# Designing a minibinder against a Bacteroidota acyltransferase

The target is an acyltransferase from Bacteroidota.

Target sequence: MEPYCRLIGEPKIVIGNNFYANSGCHFLGEIKIGDDVMIGPKTIIWGRDHGMKKGIKMNLQDHTNLPVEIGDDVWIGAGVIILKGVNIGNGAVVGAGSLVSKSVPENAIVVGNPAKIVKYREAE

Starting binder sequence: QLVLQEEKRDENGRVISLFYKMKDGKAEMRIIRDGNRMIIQVKQEDPSLELDLLAIGVQIVMALQQ

In silico complex, binder last:
């Protein structure tokens, strides 16, 4: 029996096992989070898709379904901003204070505003 | 001002679902176990409530994992 599960529709967060987010974190829109993810304080994850804008360019309207997806074994530092449509790969590390506007490859370590890859996690 | 309306648990006492409503009826939140994942869904008349509702939902999910 599922008559009410479909009424919400848009804001939806899915969270795997062993998830921890420190205080002051903000979550908006559609977000999927895997297992073993840790998020530092005051991080903002913005998985809301588009808004409609009137005015000059009409054909750029309606960006639907731009979720943020975070894989497994991910560490996100304090004060990070993750923008819509970003995928953070398994094992990635996002340094504190970073603005993540582009997807982060598996095992990459990114820092900065905008975030850039500074290295990859090493074995051993 | 969320008030728990319904709580379902499995035979081992694990939460399967929680259903909350705001007292003024202008928002709802569901927390649902789907396999090894937890799902937070919100419905609100005022979009400004989304941030607070999702924050509360995440806190509940973390508490359920302890």
């Amino acid at each position: 029996m599922e008559p009410y599960c479909r009424l919400i529709g848009e804001p939806k967060i899915v969270i795997g096992n062993n998830f921890y987010a420190n205080s002051g974190c903000h979550f908006l829109g559609e977000i999927k989070i895997g297992d073993d993810v840790m998020i530092g304080p005051k991080t903002i994850i913005w998985g809301r898709d588009h808004g409609m804008k009137k005015g000059i360019k009409m054909n750029l309207q309606d960006h639907t379904n731009l979720p943020v997806e975070i894989g497994d074994d991910v560490w996100i530092g304090a004060g990070v901003i993750i923008l819509k449509g970003v995928n953070i790969g398994n094992g990635a590390v996002v340094g504190a204070g970073s603005l993540v506007s582009k997807s982060v490859p598996e095992n990459a370590i990114v820092v900065g505003n905008p975030a850039k890859i500074v290295k990859y996690r090493e074995a051993e | 001002q969320l008030v728990l309306q319904e709580e379902k648990r499995d035979e081992n006492g694990r939460v399967i679902s929680l259903f909350y409503k705001m007292k003024d009826g202008k928002a709802e939140m569901r927390i649902i176990r789907d396999g090894n994942r937890m799902i937070i869904q919100v419905k609100q008349e005022d979009p400004s409530l989304e941030l607070d509702l999702l924050a509360i939902g995440v806190q509940i999910v973390m508490a359920l994992q302890q």

Every structure and binding effect described here is computed, and none has been measured.

## Leu54Phe

Leu54, in the binder's helix, rests against target Ile13, Phe27 and Leu28. Suppose we drop Leu54Phe from the panel: would we miss a better binder?

No, it is predicted to bind about the same. The ring reaches target Pro11 and Lys12 but gives up Leu28. Elsewhere, binder Lys43 gains target Glu10, while binder Ile40 loses target Ile13. These trades may cancel out. The starting design remains our template, the best design so far, on which the next variant is built.

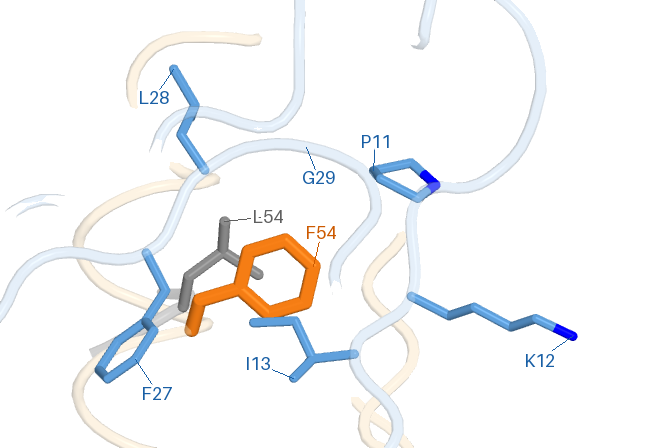
Leu54Phe, with the old side chain in gray, the new one in orange, and target residues including Pro11, Ile13 and Phe27 in blue. Only one of the repeated predictions is pictured each time, with dashes for its possible hydrogen bonds; the text goes by what most predictions agree on, which may be fewer bonds.

## Leu51Ser + Leu54Phe

Now pair that mutation with Leu51Ser, one helical turn away, where leucine touches target His26 and Leu28. How is binding affected by the pair?

Positively, the prediction says, and both mutations enter the template. Ser51 forms a hydrogen bond with target His26, while Phe54 contacts target Pro11, Lys12, Ile13, Phe27 and Leu28. Since Leu54Phe alone changes little, serine seems to make the difference, perhaps by giving the histidine a polar partner. Whether it would help without Phe54 is untested.

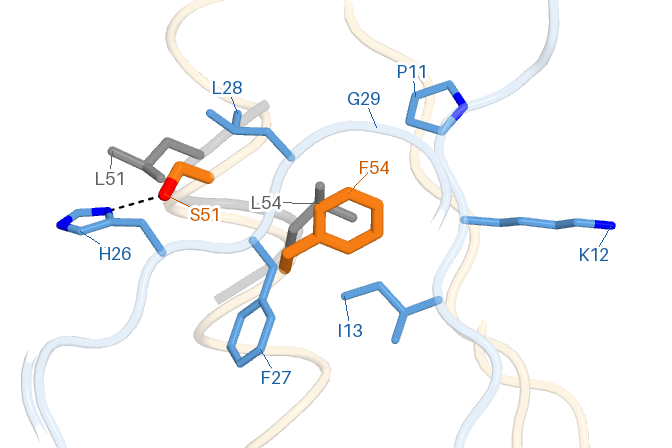
Leu51Ser + Leu54Phe beside target Pro11, Ile13, His26, Phe27 and Leu28.

## Val42Leu

Val42, on the binder's fourth strand, meets target Pro11 through both packing and a backbone hydrogen bond. Is the Val42Leu variant a weaker or stronger partner for the target?

Stronger, it appears from the model, so Leu42 joins the template. It keeps both interactions, and its neighbor Gln41 now hydrogen-bonds to the backbone of target Glu10 and Pro11. Binder Ile39 picks up target Lys12, although binder Phe54 lets go of target Leu28. The longer side chain may help by seating the whole strand more favorably.

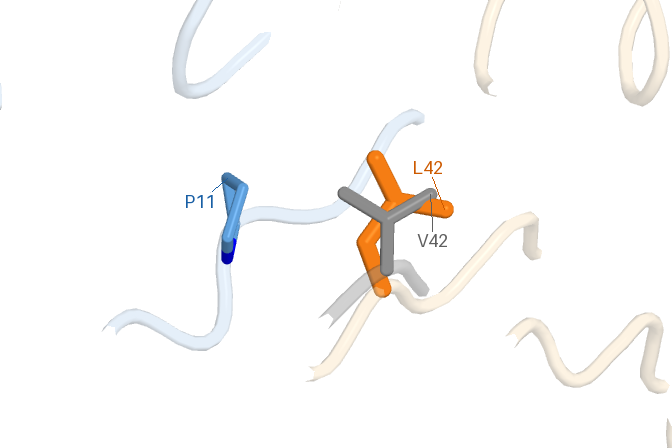
Val42Leu next to target Pro11.

## Gln65Val

Near the end of the binder's helix, Gln65 hydrogen-bonds to the backbone of target Gly16 and Phe19. What is the net effect of giving the template Gln65Val?

A large net loss in predicted binding. Valine makes no lasting contact with the target. Glutamine carries a flexible amide that can both donate and accept hydrogen bonds, so replacing it with a short hydrocarbon probably releases this end of the helix.

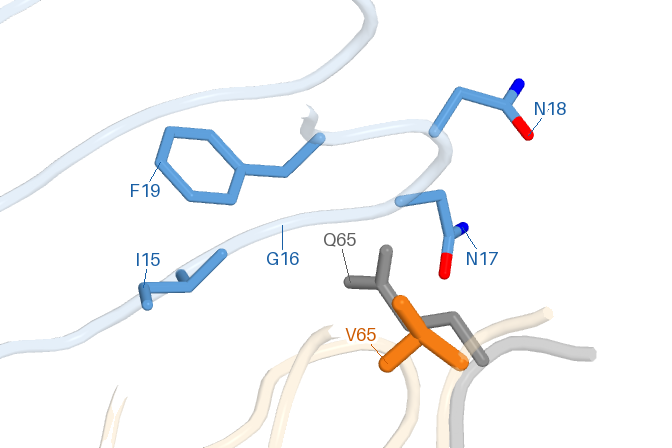
Gln65Val beside the target stretch from Ile15 to Phe19.

## Asn36His

Asn36, in a binder loop, only grazes target Ile15, Gly16 and Asn17. Does Asn36His undermine what the template already does well?

No, it keeps pace in the prediction, though it is not carried forward. Histidine settles against target Asn17. Farther along, binder Lys43 loses target Leu7, and binder Gln44 loses its backbone hydrogen bonds to target Ile8 and Gly9. A gain at one end of the strand may offset losses at the other.

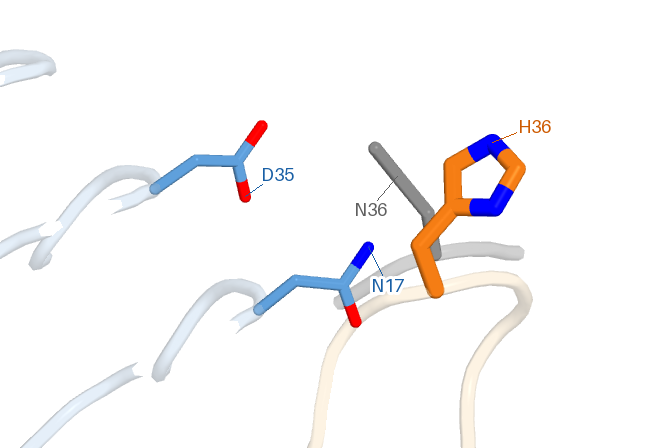
Asn36His near target Asn17 and Asp35.

## Arg37Met + Phe54Glu

Binder Arg37 lies on the strand against target Val14, while Phe54 contacts target Pro11, Lys12, Ile13 and Phe27. If we leave out Arg37Met + Phe54Glu, do we pass over a better binder?

No, we can drop it, as predicted binding falls sharply. Met37 keeps the Val14 contact. Glu54 touches target Ile13 and Phe27 and hydrogen-bonds to the Leu28 backbone, but binder Gln41 loses both its hydrogen bonds. Placing a charge in a greasy patch is a plausible cost, although we cannot separate the two mutations.

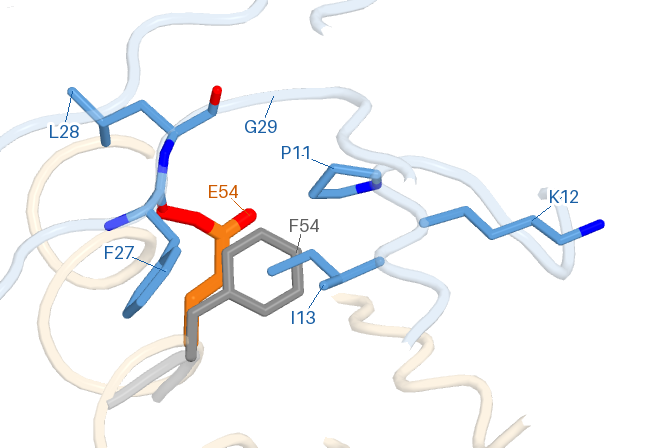
Phe54Glu among target Pro11, Ile13, Phe27 and Leu28.

## Gln41Asn

On the binder strand, Gln41 reaches the backbone of target Glu10 and Pro11. How does binding respond to Gln41Asn, which keeps the amide but shortens the side chain by one carbon?

Negatively, according to the model. Asn41 leans on target Lys12 and makes neither hydrogen bond. Binder Leu42 also stops packing against target Pro11, and binder Gln44 loses its backbone pairing. The amide apparently needs glutamine's reach to do its job.

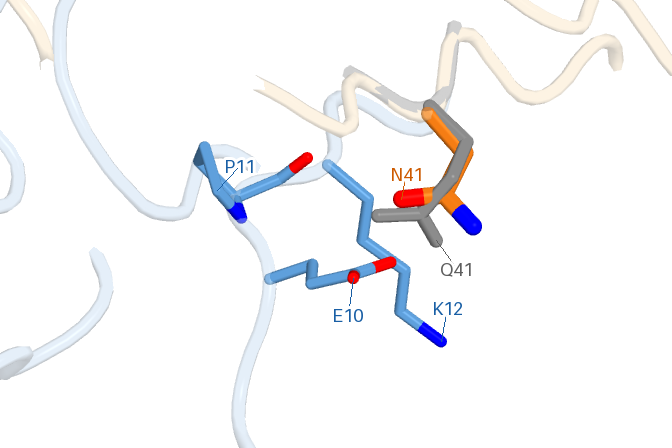
Gln41Asn alongside target Glu10, Pro11 and Lys12.

## Arg37Phe + Glu50Asp

Binder Arg37 touches target Val14. Glu50, in the helix, lies against target Pro11 and Leu28, hydrogen-bonds to the Gly29 backbone and forms a salt bridge with Arg48. Does Arg37Phe + Glu50Asp make a weaker or stronger partner?

A much weaker one, by prediction. Phe37 spreads over target Val14, Ile15, Gly16 and Lys32, while Asp50 retains only the salt bridge. Aspartate may be too short for glutamate's other roles, but neither mutation is tested alone, so the new ring could share the blame.

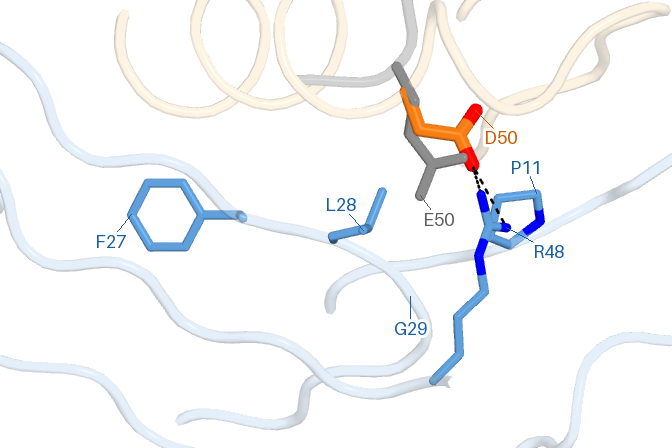
Glu50Asp with target Pro11, Leu28, Gly29 and Arg48.

## Leu42Asn

Binder Leu42 holds target Pro11 by its side chain and by a backbone hydrogen bond. Where does Leu42Asn leave binding, on balance?

At a steep computed loss. Asn42 merely brushes target Glu10 and Pro11, and its backbone bond disappears along with both bonds from binder Gln41. Asparagine is close to leucine in shape but polar, which suggests that nonpolar packing here helps keep the strand in place.

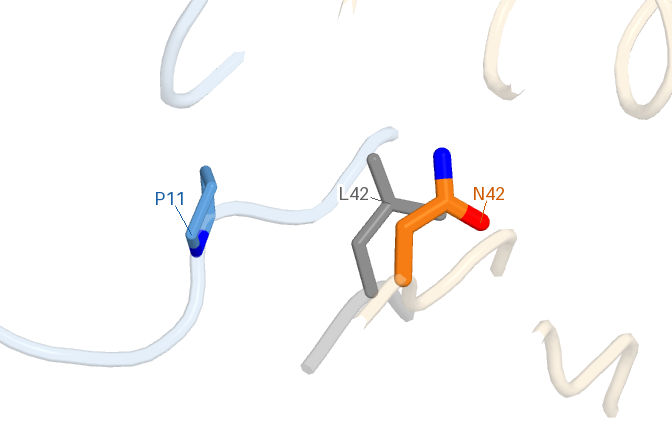
Leu42Asn beside target Pro11.

## Lys26Met + Ile39Val

Binder Lys26, in a loop, lightly touches target Leu7, and Ile39, on the strand, sits against target Lys12 and Val14. Does Lys26Met + Ile39Val erode the template's hold?

No, modelled binding stays level, and the template is unchanged. Met26 finds no stable partner, while Val39 keeps both of isoleucine's, so a smaller branched side chain seems adequate. Binder Lys43 loses target Leu7 and binder Gln44 its bond to target Ile8, at no evident cost.

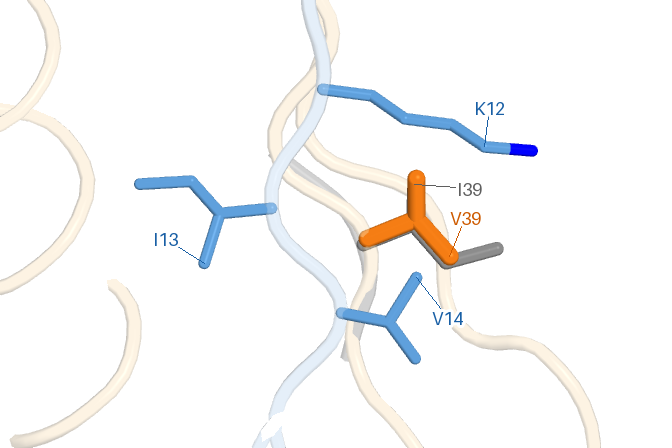
Ile39Val facing target Lys12, Ile13 and Val14.

## Lys26Leu

Take binder Lys26 by itself, with its faint contact to target Leu7. Would skipping Lys26Leu cost us a better binder?

No, its expected binding is about the same, so lysine stays. Like methionine, leucine fails to engage the target consistently. This loop position probably lies too far out for added hydrophobicity to matter.

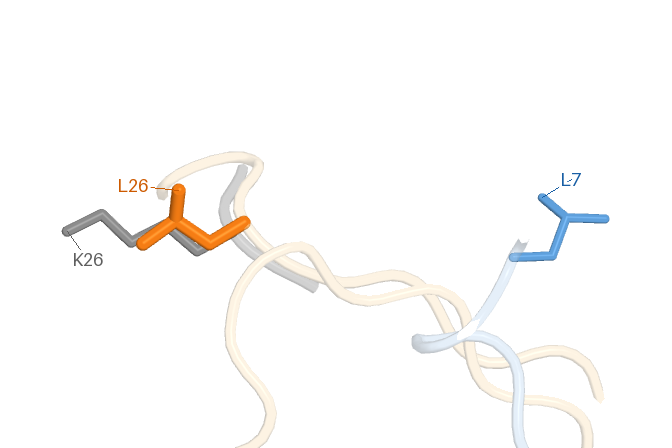
Lys26Leu near target Leu7.

## Glu45Asn + Phe54Ile

Glu45, in the loop after the binder strand, rests on target Leu7, and Phe54 spans target Pro11, Lys12, Ile13 and Phe27. How is binding affected by Glu45Asn + Phe54Ile?

Very negatively, the calculation indicates. Asn45 hardly reaches target Leu7, Ile54 loses target Lys12, and binder Gln41 again gives up its hydrogen bonds. Hydrophobicity alone may not replace the ring's shape, though the loop mutation could also contribute.

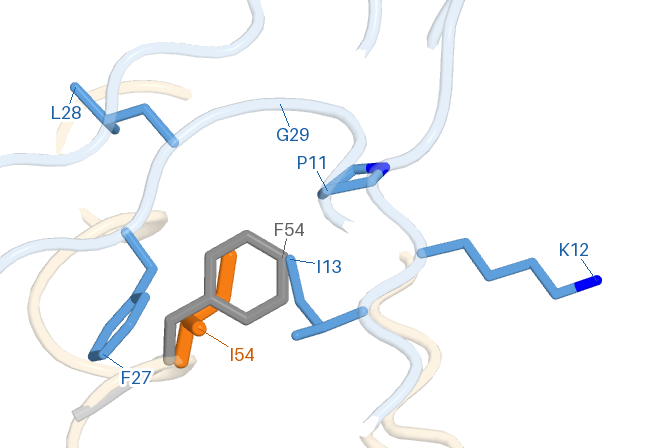
Phe54Ile among target Pro11, Lys12, Ile13 and Phe27.

## Gly25Leu

Gly25 sits in a binder loop, just within reach of target Leu7. Is Gly25Leu a weaker or stronger partner?

Apparently neither, going by the prediction, and we keep glycine. Leucine makes no persistent target contact, which likely explains the indifference. Elsewhere, binder Gln41 gains packing with target Lys12, and binder Gln44 loses its bond to target Ile8.

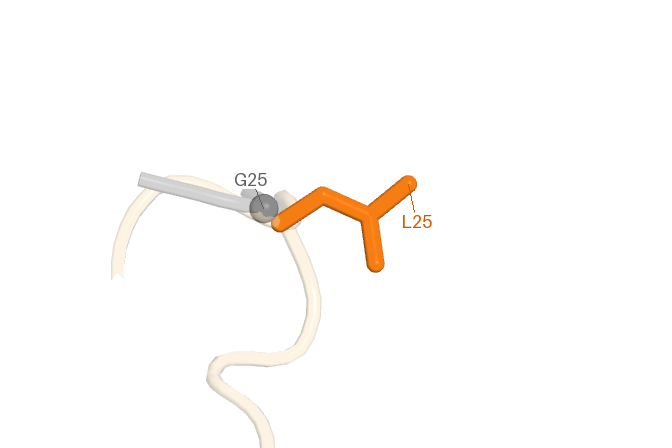
Gly25Leu, with no target residue close enough to be drawn.

## Asn36Met

Return to binder Asn36, at the fringe of target Ile15, Gly16 and Asn17. What is the net effect of Asn36Met?

Essentially none is predicted, so the template stands. Methionine only skims target Gly16 and Asn17. Together with the histidine variant, this suggests that the interface depends little on this side chain.

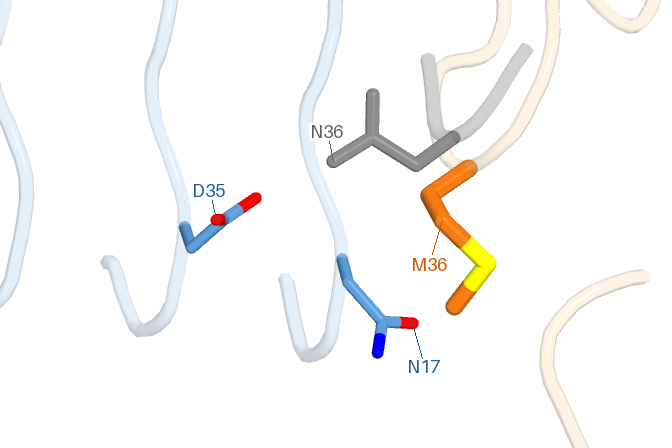
Asn36Met near target Asn17 and Asp35.

## Gln65Phe

Binder Gln65 ties the helix to the backbone of target Gly16 and Phe19. Does a bulky ring, introduced by Gln65Phe, undermine the template?

Yes, and severely in the model. Phe65 makes only glancing contact with target Ile15, Gly16 and Asn17, and new packing by binder Gln41 and Ser51 does not compensate. A small and a large nonpolar residue both fare badly here, pointing to the missing hydrogen bonds as the likely cause.

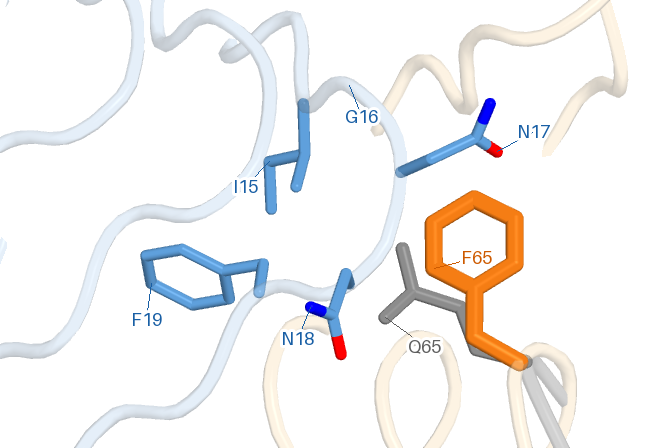
Gln65Phe beside the target stretch from Ile15 to Phe19.

## Phe54Ala

Phe54Ala, on its own, removes the binder ring that covers target Pro11, Lys12, Ile13 and Phe27. Would we miss a better binder by setting it aside?

No, predicted binding declines. Alanine reaches only target Phe27. Binder Ile40 regains target Ile13, but binder Gln41 loses both hydrogen bonds and Gln44 loses one. We can infer that, in this template, the ring both fills space and supports the neighboring strand.

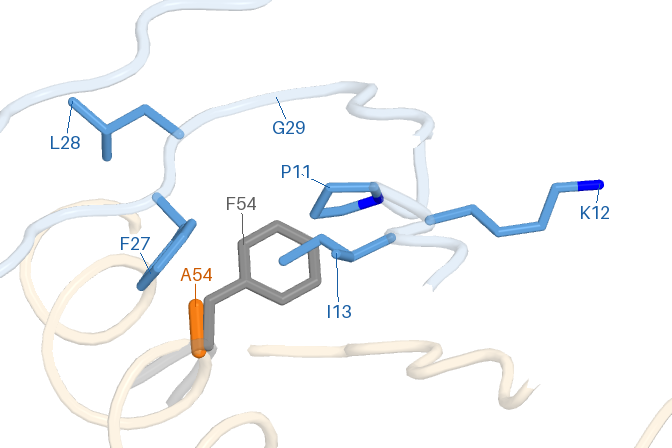
Phe54Ala with target Pro11, Lys12, Ile13 and Phe27.

## Gln44Asp + Phe54Tyr

Gln44 ends the binder strand, pairing backbone to backbone with target Ile8 and Gly9, while Phe54 lies against target Pro11, Lys12, Ile13 and Phe27. What happens to binding with Gln44Asp + Phe54Tyr?

It drops a long way in the prediction. Tyrosine keeps the ring's contacts and adds hydrogen bonds to the backbone of target Pro11 and Lys12. However, Asp44 disengages, and binder Gln41 and Leu42 lose their hydrogen bonds to the target. Aspartate tends to suit strands poorly, and the hydroxyl may compete for the target backbone, so either mutation could be responsible.

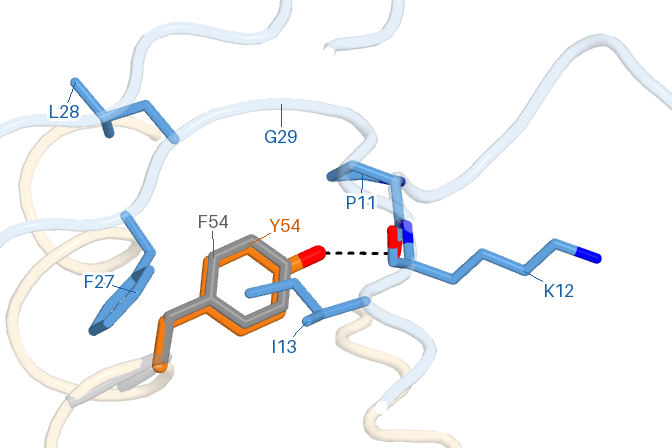
Phe54Tyr beside target Pro11, Lys12, Ile13 and Phe27.

## Leu42Arg

Leu42Arg puts a long, charged side chain where the binder packs against and hydrogen-bonds to target Pro11. Is this a weaker or stronger partner?

Far weaker, as modelled. Arginine still touches Pro11, but the backbone bond is gone, as are both bonds from binder Gln41. As with asparagine, a polar replacement seems to disturb the strand pairing.

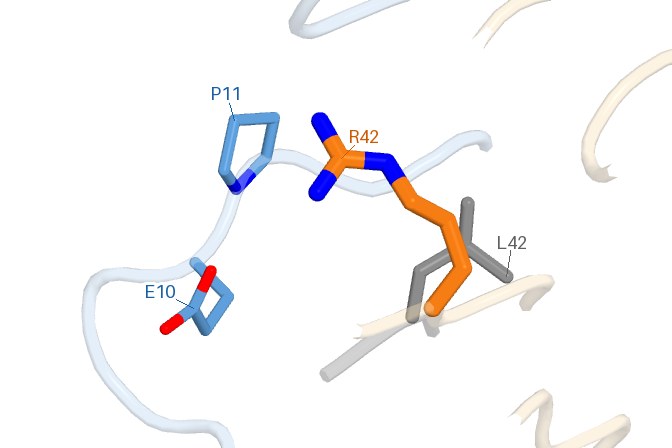
Leu42Arg next to target Glu10 and Pro11.

## What the target wants from a binder

The best design overall carries Val42Leu + Leu51Ser + Leu54Phe and is predicted to bind far better than the starting design.

Final binder sequence: QLVLQEEKRDENGRVISLFYKMKDGKAEMRIIRDGNRMIIQLKQEDPSLESDLFAIGVQIVMALQQ

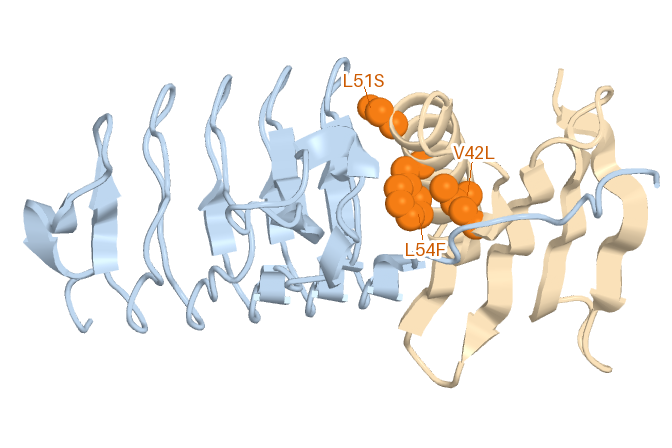
The final complex, with the target in pale blue, the binder in pale orange, and the side chains from Val42Leu + Leu51Ser + Leu54Phe as orange spheres.

The predictions favor a binder strand whose backbone, at positions 38, 40, 42 and 44, pairs with the target between Ile8 and Ile15. Position 42 does best with nonpolar leucine against target Pro11, and position 41 with glutamine, long enough to reach the target backbone.

Along the binder's helix, they favor small, polar Ser51 beside target His26, together with a large hydrophobic residue, Phe54, over target Ile13 and Phe27. Glu50 and Gln65 appear to fasten the two ends with polar contacts, with more direct evidence for Gln65. Binder Val58, Val61 and Met62 provide nonpolar packing in between, though no variant tests them.

The predictions argue against polar or charged residues at binder position 42, a shorter amide at 41, alanine at 54 and nonpolar residues at 65. Glutamate, isoleucine or tyrosine at 54 and aspartate at 44 or 50 also deserve caution, although each is tested only alongside another mutation. The replacements tried at loop positions 25, 26 and 36 are tolerated but bring no predicted gain.